A helical minibinder against zinc finger SWIM domain-containing protein 7

A phenylalanine near the end of a helix is the landmark of this site on zinc finger SWIM domain-containing protein 7. The binder facing it has 63 residues in three helices. The structures and binding effects here all come from computation, so take them as informed guesses rather than measurements.

Target sequence: MGSSLVSVAEQLLKDLQRTYSEIKQIPDDLLIALRFVFGPCALQALDLVDQHSVTCVSSPSGRKAFQVLGGSGRLYTCFTSCHYCPCPAFSFTVLRRNESLMCKHLLAVILSQAMGLCQQEQVSDQQMTHILSRQPEAST

Starting binder: GPEEDRALYELLQRRLMALFPGVPEREAEGFGALFVSRMNAGASPEAVVRIFLDHIRSFRARQ

Modelled complex:
């Protein structure tokens, strides 16, 4: 059995992290490789990173979540540990079409972490419980 | 399975041709086939990424 595209994507992200840590830039060949492996959402994800749209929220208990401010102003809570984002693109292009490894919001979280550009925010354990219990459909 | 390999091959070919419009279709097919063959033969992810970067540099040099 050959390596899956997921394993190649993980290695590409390691190469990105190393290169960015050294020169604080993404060389054009790496950018093209990201677009090849992750598809067209790679450029959209990098736009979110550049806009400082990704925040790592943490609490004293050690829990973490990632919040991404979308272009519409909507806030998406993403979880890298279970590869999940509640956005419509994740449901459609990832789950139904299987045309992308992940949506732009989740990729933006991963890229922000690899590049060291994720904003940090501390919240109380009560606030974290509220964030973790609040899904887009949870308030219905 | 063979249906999943075909779908991956076609996706990779479409993406390569979109990124490098000047690359002949036959060459894009050859790269897609090589990628799938190396993954199925168990090439390490590091080796596959190296292949990607080498080919991307070659395609860029022709632009």
């Amino acid at each position: 059995m050959g390596s899956s595209l997921v394993s190649v994507a993980e290695q590409l992200l390691k190469d990105l992290q190393r290169t960015y840590s050294e020169i604080k830039q993404i060389p054009d060949d790496l950018l093209i490789a990201l677009r090849f492996v992750f598809g067209p959402c790679a450029l959209q994800a990098l736009d979110l990173v550049d806009q400082h749209s990704v925040t790592c929220v943490s609490s004293p208990s050690g829990r973490k979540a990632f919040q991404v401010l979308g272009g519409s102003g909507r806030l998406y809570t993403c979880f890298t540990s279970c590869h999940y984002c509640p956005c419509p693109a994740f449901s459609f292009t990832v789950l139904r079409r299987n045309e992308s490894l992940m949506c732009k919001h989740l990729l933006a979280v991963i890229l922000s972490q690899a590049m060291g550009l994720c904003q940090q925010e501390q919240v109380s354990d009560q606030q974290m419980t509220h964030i973790l219990s609040r899904q887009p459909e949870a308030s219905t | 399975g063979p249906e999943e390999d075909r779908a991956l091959y076609e996706l990779l070919q479409r993406r390569l041709m979109a990124l490098f419009p000047g690359v002949p279709e036959r060459e894009a097919e050859g790269f897609g086939a090589l990628f799938v063959s190396r993954m199925n033969a168990g090439a390490s992810p590091e080796a596959v990424v190296r292949i990607f970067l080498d080919h991307i540099r070659s395609f860029r040099a022709r632009q």

That landmark, target Phe36, shares its helix with Asp28, Asp29, Ile32 and Arg35, while another target helix supplies Ser4, Leu5, Ser7, Val8 and Gln11. Each mutant is made from the current lead and compared with it, beginning with the starting binder. All mutations are in the binder.

The Leu19Val variant brings no predicted gain or loss, and is set aside. In binder helix 1, Leu19 lies against target Ile32, Arg35 and Phe36, whereas the shorter valine reaches only Arg35. The leucine's extra reach seems to count for little here.

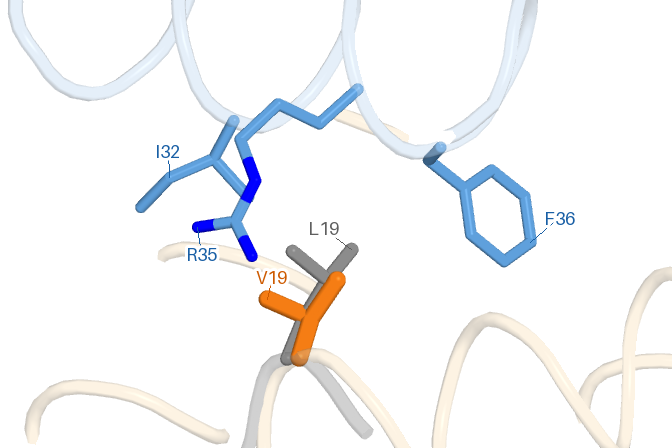
Leu19Val, with the old side chain in gray, the new one in orange, and target Ile32, Arg35 and Phe36 in blue. Each close-up shows one of several predicted models, with close polar atoms joined by dashes; the text goes by what most predictions agree on, which may be fewer bonds.

The predicted effect of Val49Ala on binding, judged against the current lead, is a reduction. Val49 in binder helix 3 rests on target Gln11, and with alanine the binder cannot be placed reliably. A lone methyl group is probably too small to fill that space, and valine stays.

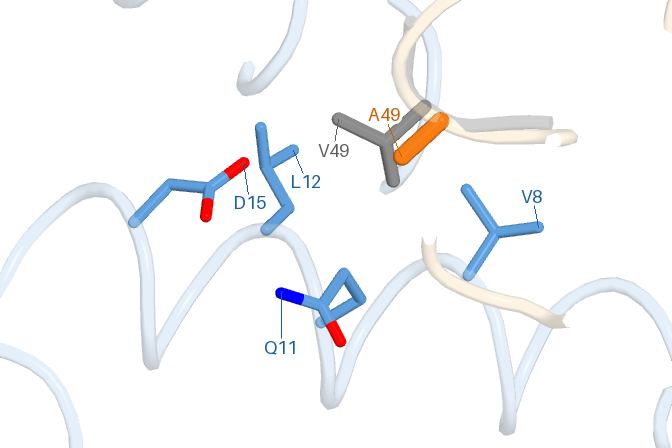
Val49Ala beside target Val8, Gln11, Leu12 and Asp15.

If Gly42Met + Pro45Phe is introduced, the predicted verdict is severe impairment. Binder Gly42 sits in a loop with no consistent target contact, and Pro45, early in helix 3, meets target Ser7 and Gln11. The mutant has no trustworthy docking and is discarded. Losing glycine could strain the turn, or the new ring could crowd the target, but the two effects cannot be separated.

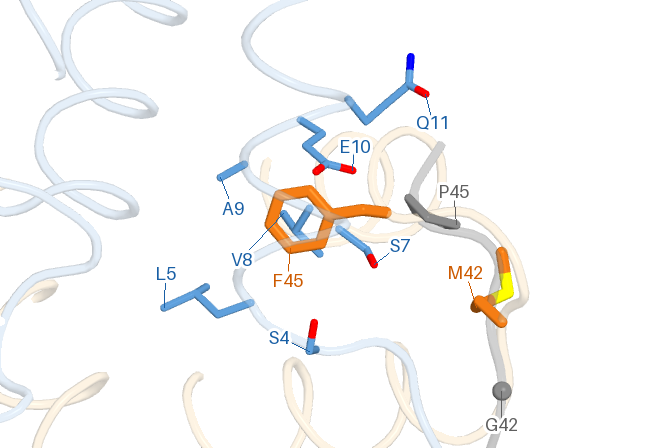
Gly42Met + Pro45Phe laid onto the earlier pose, along the target stretch from Ser4 to Gln11.

The Phe35Leu variant is a keeper, predicted to bind better, and becomes the current lead. In binder helix 2, Phe35 touches target Leu5, while the leucine turns to target Phe36. A smaller, nonplanar hydrophobe plausibly fits better among the side chains surrounding that ring.

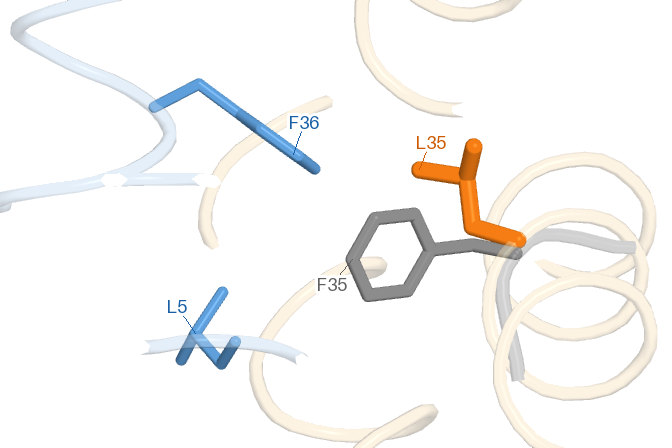
Phe35Leu with target Leu5 and Phe36.

The computed effect of Leu19Val + Phe20Leu is a large improvement, and both mutations join the current lead. Here binder Leu19 touches target Arg35 and Phe36, and valine keeps both while adding Ile32. In the following binder loop, Phe20 leans on target Ile32, which Leu20 only grazes. Binder Leu16 also comes onto target Phe36, while binder Leu53 leaves target Asp29. Valine alone is neutral in the starting binder, so removing the bulky ring may let helix 1 settle, though Phe20Leu is never tested by itself.

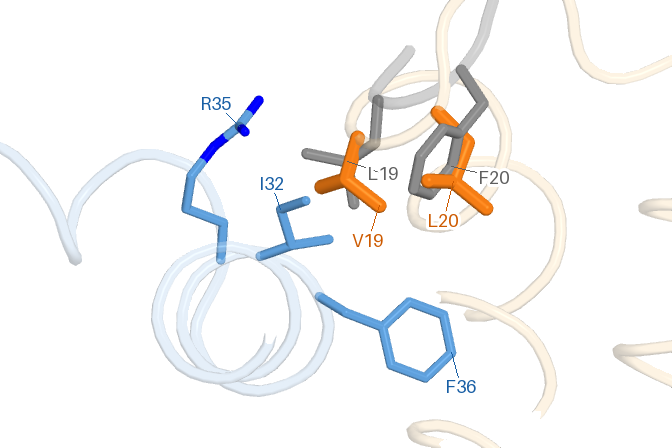
Leu19Val + Phe20Leu beside target Ile32, Arg35 and Phe36.

If Val19Glu is introduced, binding is expected to suffer badly, so valine stays. Its packing against target Ile32, Arg35 and Phe36 gives way to a complex too uncertain to read. Glutamate might look like a partner for the arginine, but the cost of burying a carboxylate beside two hydrophobic residues probably dominates.

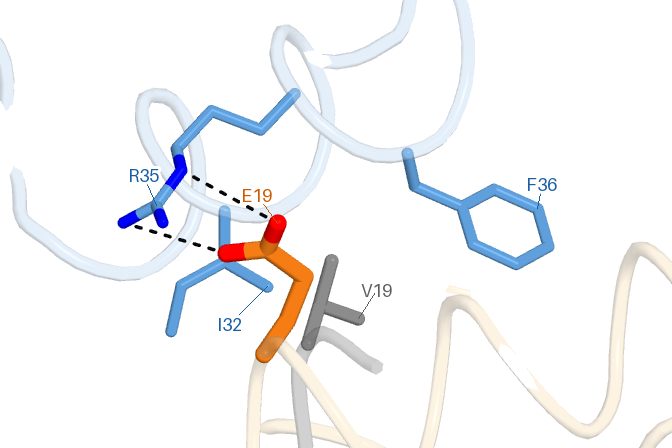
Val19Glu with target Ile32, Arg35 and Phe36.

The Arg15Leu + Val19Ile variant is one to drop, with far weaker predicted binding and no dependable pose. Arg15 in binder helix 1 hydrogen bonds to the backbone of target Phe36, Val37 and Glu99, and lies along Phe36 and Gly39. Arginine suits the exposed carbonyls at a helix end, and leucine's side chain can donate nothing to them. That is a likely cause, although isoleucine may also overfill the space Val19 occupies beside target Ile32.

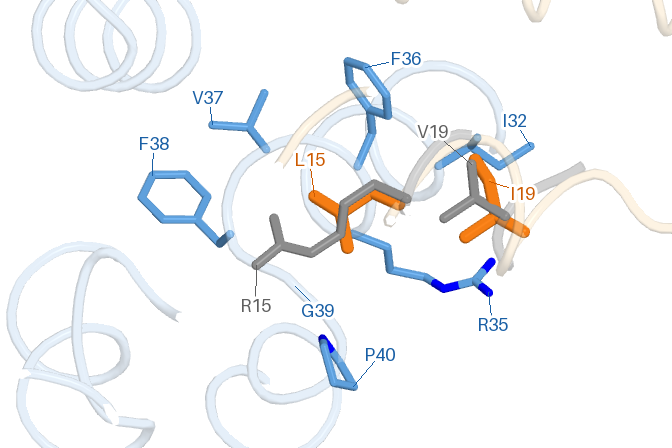
Arg15Leu + Val19Ile laid onto the earlier pose, with target Ile32 and Arg35 through Pro40.

The modelled effect of Arg15Pro + Phe31Leu is a steep reduction in binding, and neither mutation is kept. No clear pose emerges. Proline cannot supply the arginine's hydrogen bonds and tends to break a helix, while Phe31Leu takes a ring in binder helix 2 away from target Phe36. Either could be responsible.

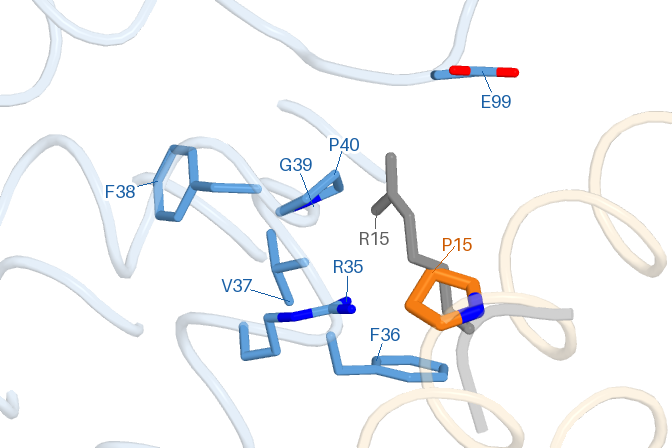
Arg15Pro beside target Arg35 through Pro40 and Glu99.

If Val19Thr is introduced, the prediction is a large impairment, and valine again stays. Threonine still touches target Ile32 and Arg35 but loses Phe36. Elsewhere, binder Phe52 leaves target Val8 and Val37, and binder Leu53 regains target Asp29. Since threonine has nearly valine's shape, the comparison suggests that this spot needs a nonpolar surface.

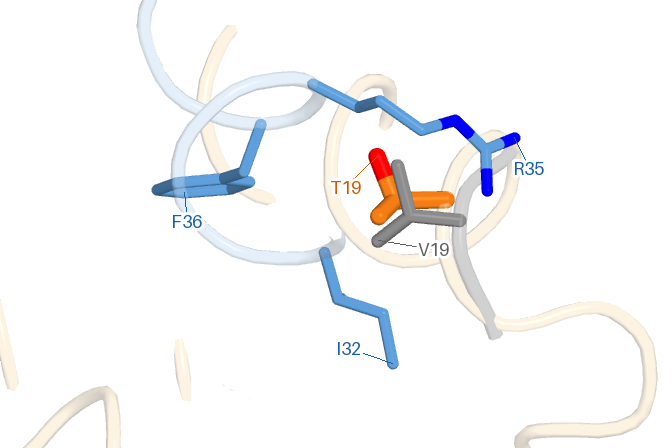
Val19Thr with target Ile32, Arg35 and Phe36.

The Leu8Phe + Pro45Asn variant is dropped, as it is predicted to bind far worse. Position 8 in binder helix 1 touches target Leu5 with either side chain. Asn45 keeps target Ser7 but lets go of Gln11, and binder Phe52 again loses target Val8 and Val37. Proline's rigid ring may help seat the start of helix 3, though the added bulk at position 8 could share the blame.

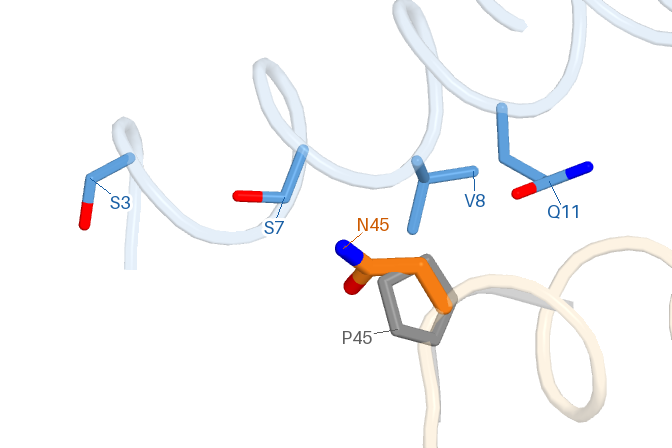
Pro45Asn near target Ser3, Ser7, Val8 and Gln11.

The predicted effect of Val49Leu is neutral, leaving the current lead unchanged. Valine now touches target Gln11 and Leu12, and leucine adds target Val8. Other contacts are traded: binder Ala18 gains a backbone hydrogen bond to target Arg35, for example, while binder Phe52 leaves target Val8 and Val37 for Ile32. There appears to be room for a larger side chain, but no net reward.

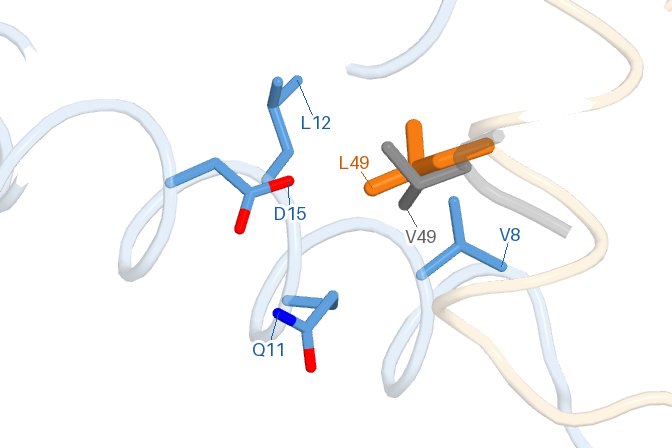
Val49Leu beside target Val8, Gln11, Leu12 and Asp15.

If Phe31Gly is introduced, modelled binding falls sharply, and the mutant is rejected. Binder Phe31 presses against target Phe36, and with glycine the binder's placement becomes uncertain. Deleting the ring probably opens a cavity beside the target's phenylalanine, and glycine may also loosen helix 2.

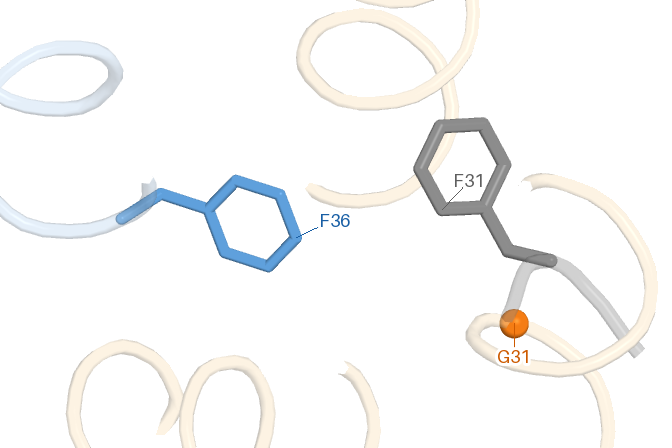
Phe31Gly with target Phe36.

The Met39Val variant is another to drop, with much weaker computed binding. Met39 in binder helix 2 lies against target Ser3 and Ser4, and its backbone hydrogen bonds to that of Ser3. Valine retains only Ser4. Binder Ala43 also loses its backbone hydrogen bond to target Ser3, and binder Phe52 slips off target Val8 and Val37. The long, unbranched methionine seems to help hold the target's N-terminal segment alongside the binder.

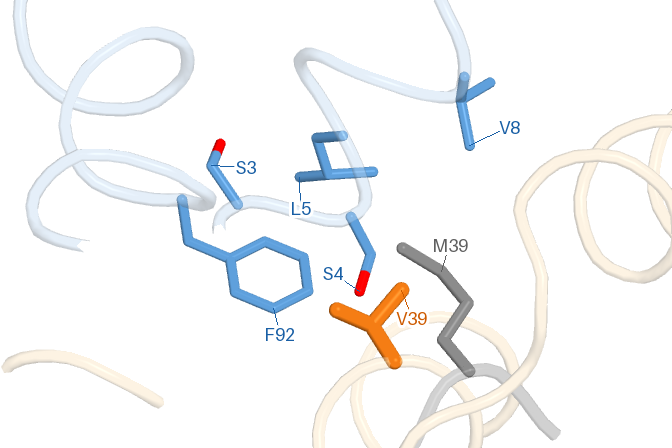
Met39Val with target Ser3, Ser4, Leu5, Val8 and Phe92.

The expected effect of Glu46Leu, against the current lead, is a reduction in binding, so glutamate stays. Both side chains touch target Gln11 from binder helix 3, and the contacts do not explain the difference. A polar residue may simply suit this position better.

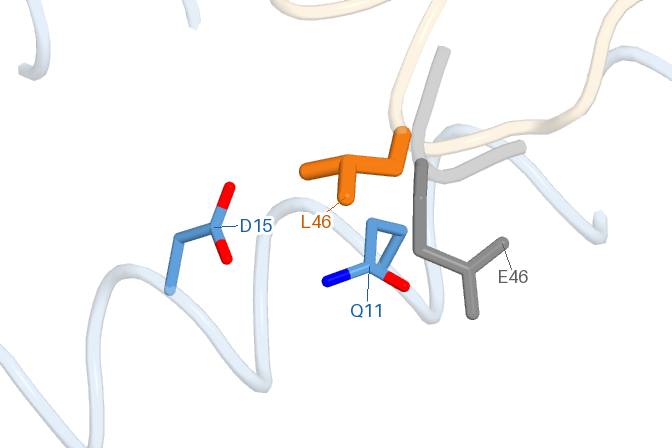
Glu46Leu beside target Gln11 and Asp15.

If Gly42Tyr + Arg57Tyr is introduced, the computed verdict is heavy impairment, and the pair is discarded. Binder Gly42 just brushes target Met1 and Gly2, and its replacement finds no stable partner. Arg57 in binder helix 3 forms a salt bridge with target Asp29. Tyr57 exchanges that for packing against target Leu12, Asp29, Leu30 and Ala33, plus a hydrogen bond to Asp15. The whole binder shifts, pulling its Leu16 and Leu35 off target Phe36 and its Met39 off target Ser4. The tyrosine's new contacts apparently cannot repay those losses, though neither mutation is isolated.

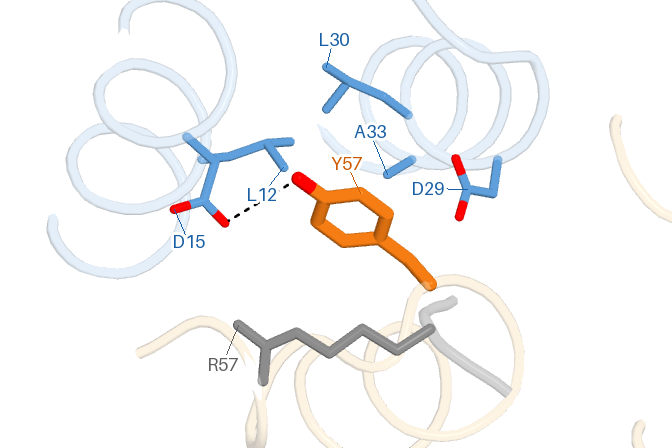
Arg57Tyr with target Leu12, Asp15, Asp29, Leu30 and Ala33, the old binder laid onto the new pose.

The Leu12Ser + Met39Ile variant is predicted to bind worse and is dropped. In binder helix 1, serine still touches target Phe36, as the leucine does. Ile39 behaves like valine there, keeping target Ser4 while the backbone hydrogen bonds to target Ser3 disappear. That fits the idea that branching near the backbone is awkward at position 39, but serine's share is unknown.

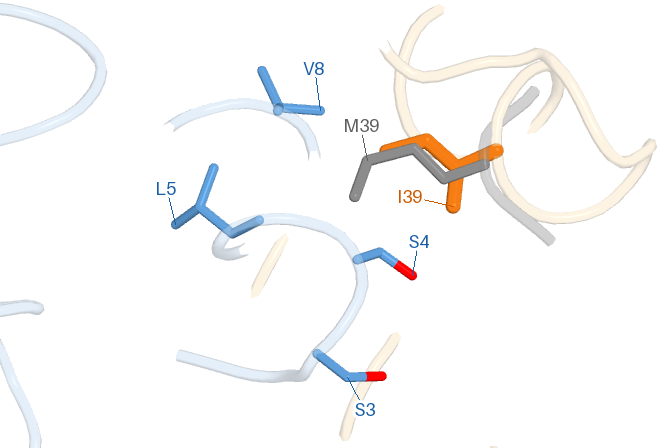
Met39Ile near target Ser3, Ser4, Leu5 and Val8.

The effect of Leu35Lys on predicted binding is a large reduction, and leucine stays. Binder Leu35 sits against target Phe36, whereas the lysine mutant has no convincing bound arrangement. As with glutamate at position 19, the likely problem is a charge forced into the nonpolar surroundings of that ring.

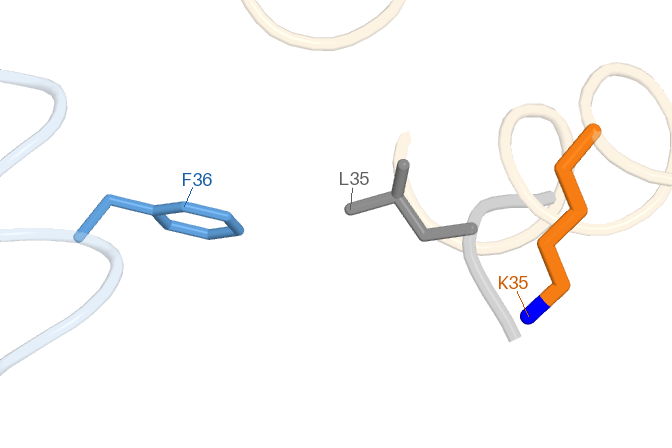
Leu35Lys laid onto the earlier pose, beside target Phe36.

If Phe52Ile is introduced, the predicted verdict is improvement, and this mutant becomes the current lead. Phe52 in binder helix 3 reaches target Val8, Ala33, Phe36 and Val37, while isoleucine touches only Phe36. The contacts alone do not account for the gain, but a compact side chain may let the helices close more comfortably around the ring. It also cautions against blaming earlier setbacks on Phe52's lost contacts.

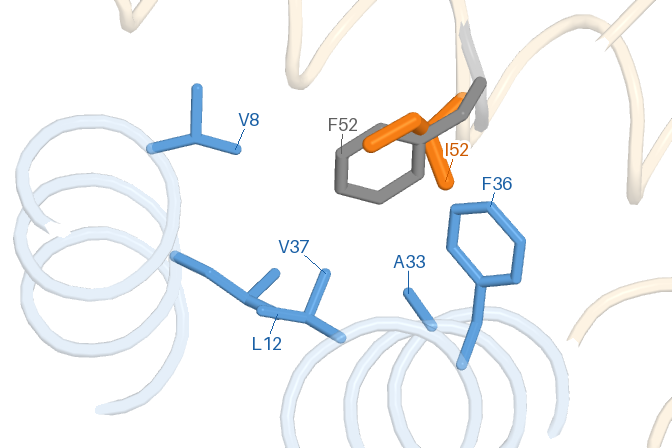
Phe52Ile with target Val8, Leu12, Ala33, Phe36 and Val37.

The Val49Thr variant shows no gain and no loss in modelled binding, and is not carried forward. Threonine keeps valine's contacts with target Gln11 and Leu12, though binder Pro45 loses Gln11. A hydroxyl seems acceptable beside the polar glutamine, and given the alanine and leucine results, adequate size probably matters more here than polarity.

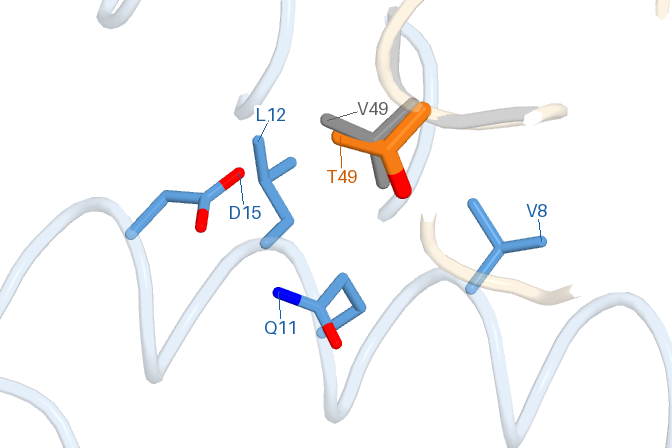
Val49Thr beside target Val8, Gln11, Leu12 and Asp15.

The best design of the series carries Leu19Val + Phe20Leu + Phe35Leu + Phe52Ile. It is predicted to bind far better than the starting binder, with a confidently modelled interface.

Final binder: GPEEDRALYELLQRRLMAVLPGVPEREAEGFGALLVSRMNAGASPEAVVRIILDHIRSFRARQ

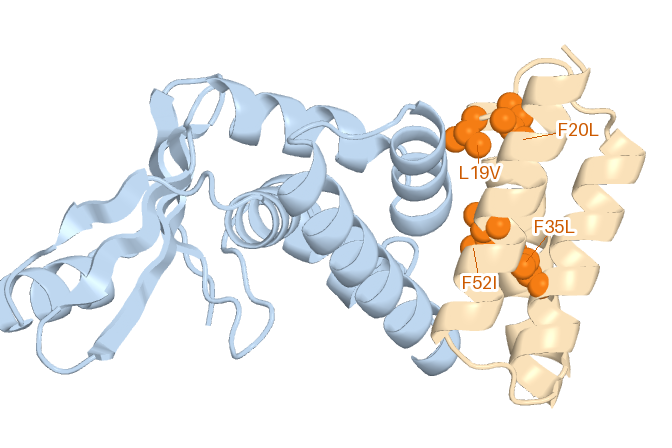
The final complex, with the target in pale blue, the binder in pale orange, and side chains that differ from the start as orange spheres.

The predictions favor a binder that surrounds target Phe36 with nonpolar side chains from all three helices: Leu12, Leu16, Val19, Phe31, Leu35 and Ile52. Aliphatic residues do better than phenylalanine at binder positions 35 and 52, as does leucine at 20 when paired with Val19, while the ring at 31 is best retained. Around this center, the favored design has Arg15 bonding to the target backbone, and Arg57 and Arg60 pairing with target Asp29 and Asp28, though none of these arginines is tested alone.

Along the target's N-terminal helix, the predictions favor binder Met39 and Glu46, probably Pro45, and something about valine's size or a little larger at 49. They argue against charge or a hydroxyl at 19, charge at 35, glycine at 31, side chains branched near the backbone at 39, and bulky replacements that win local contacts while drawing the binder off target Phe36.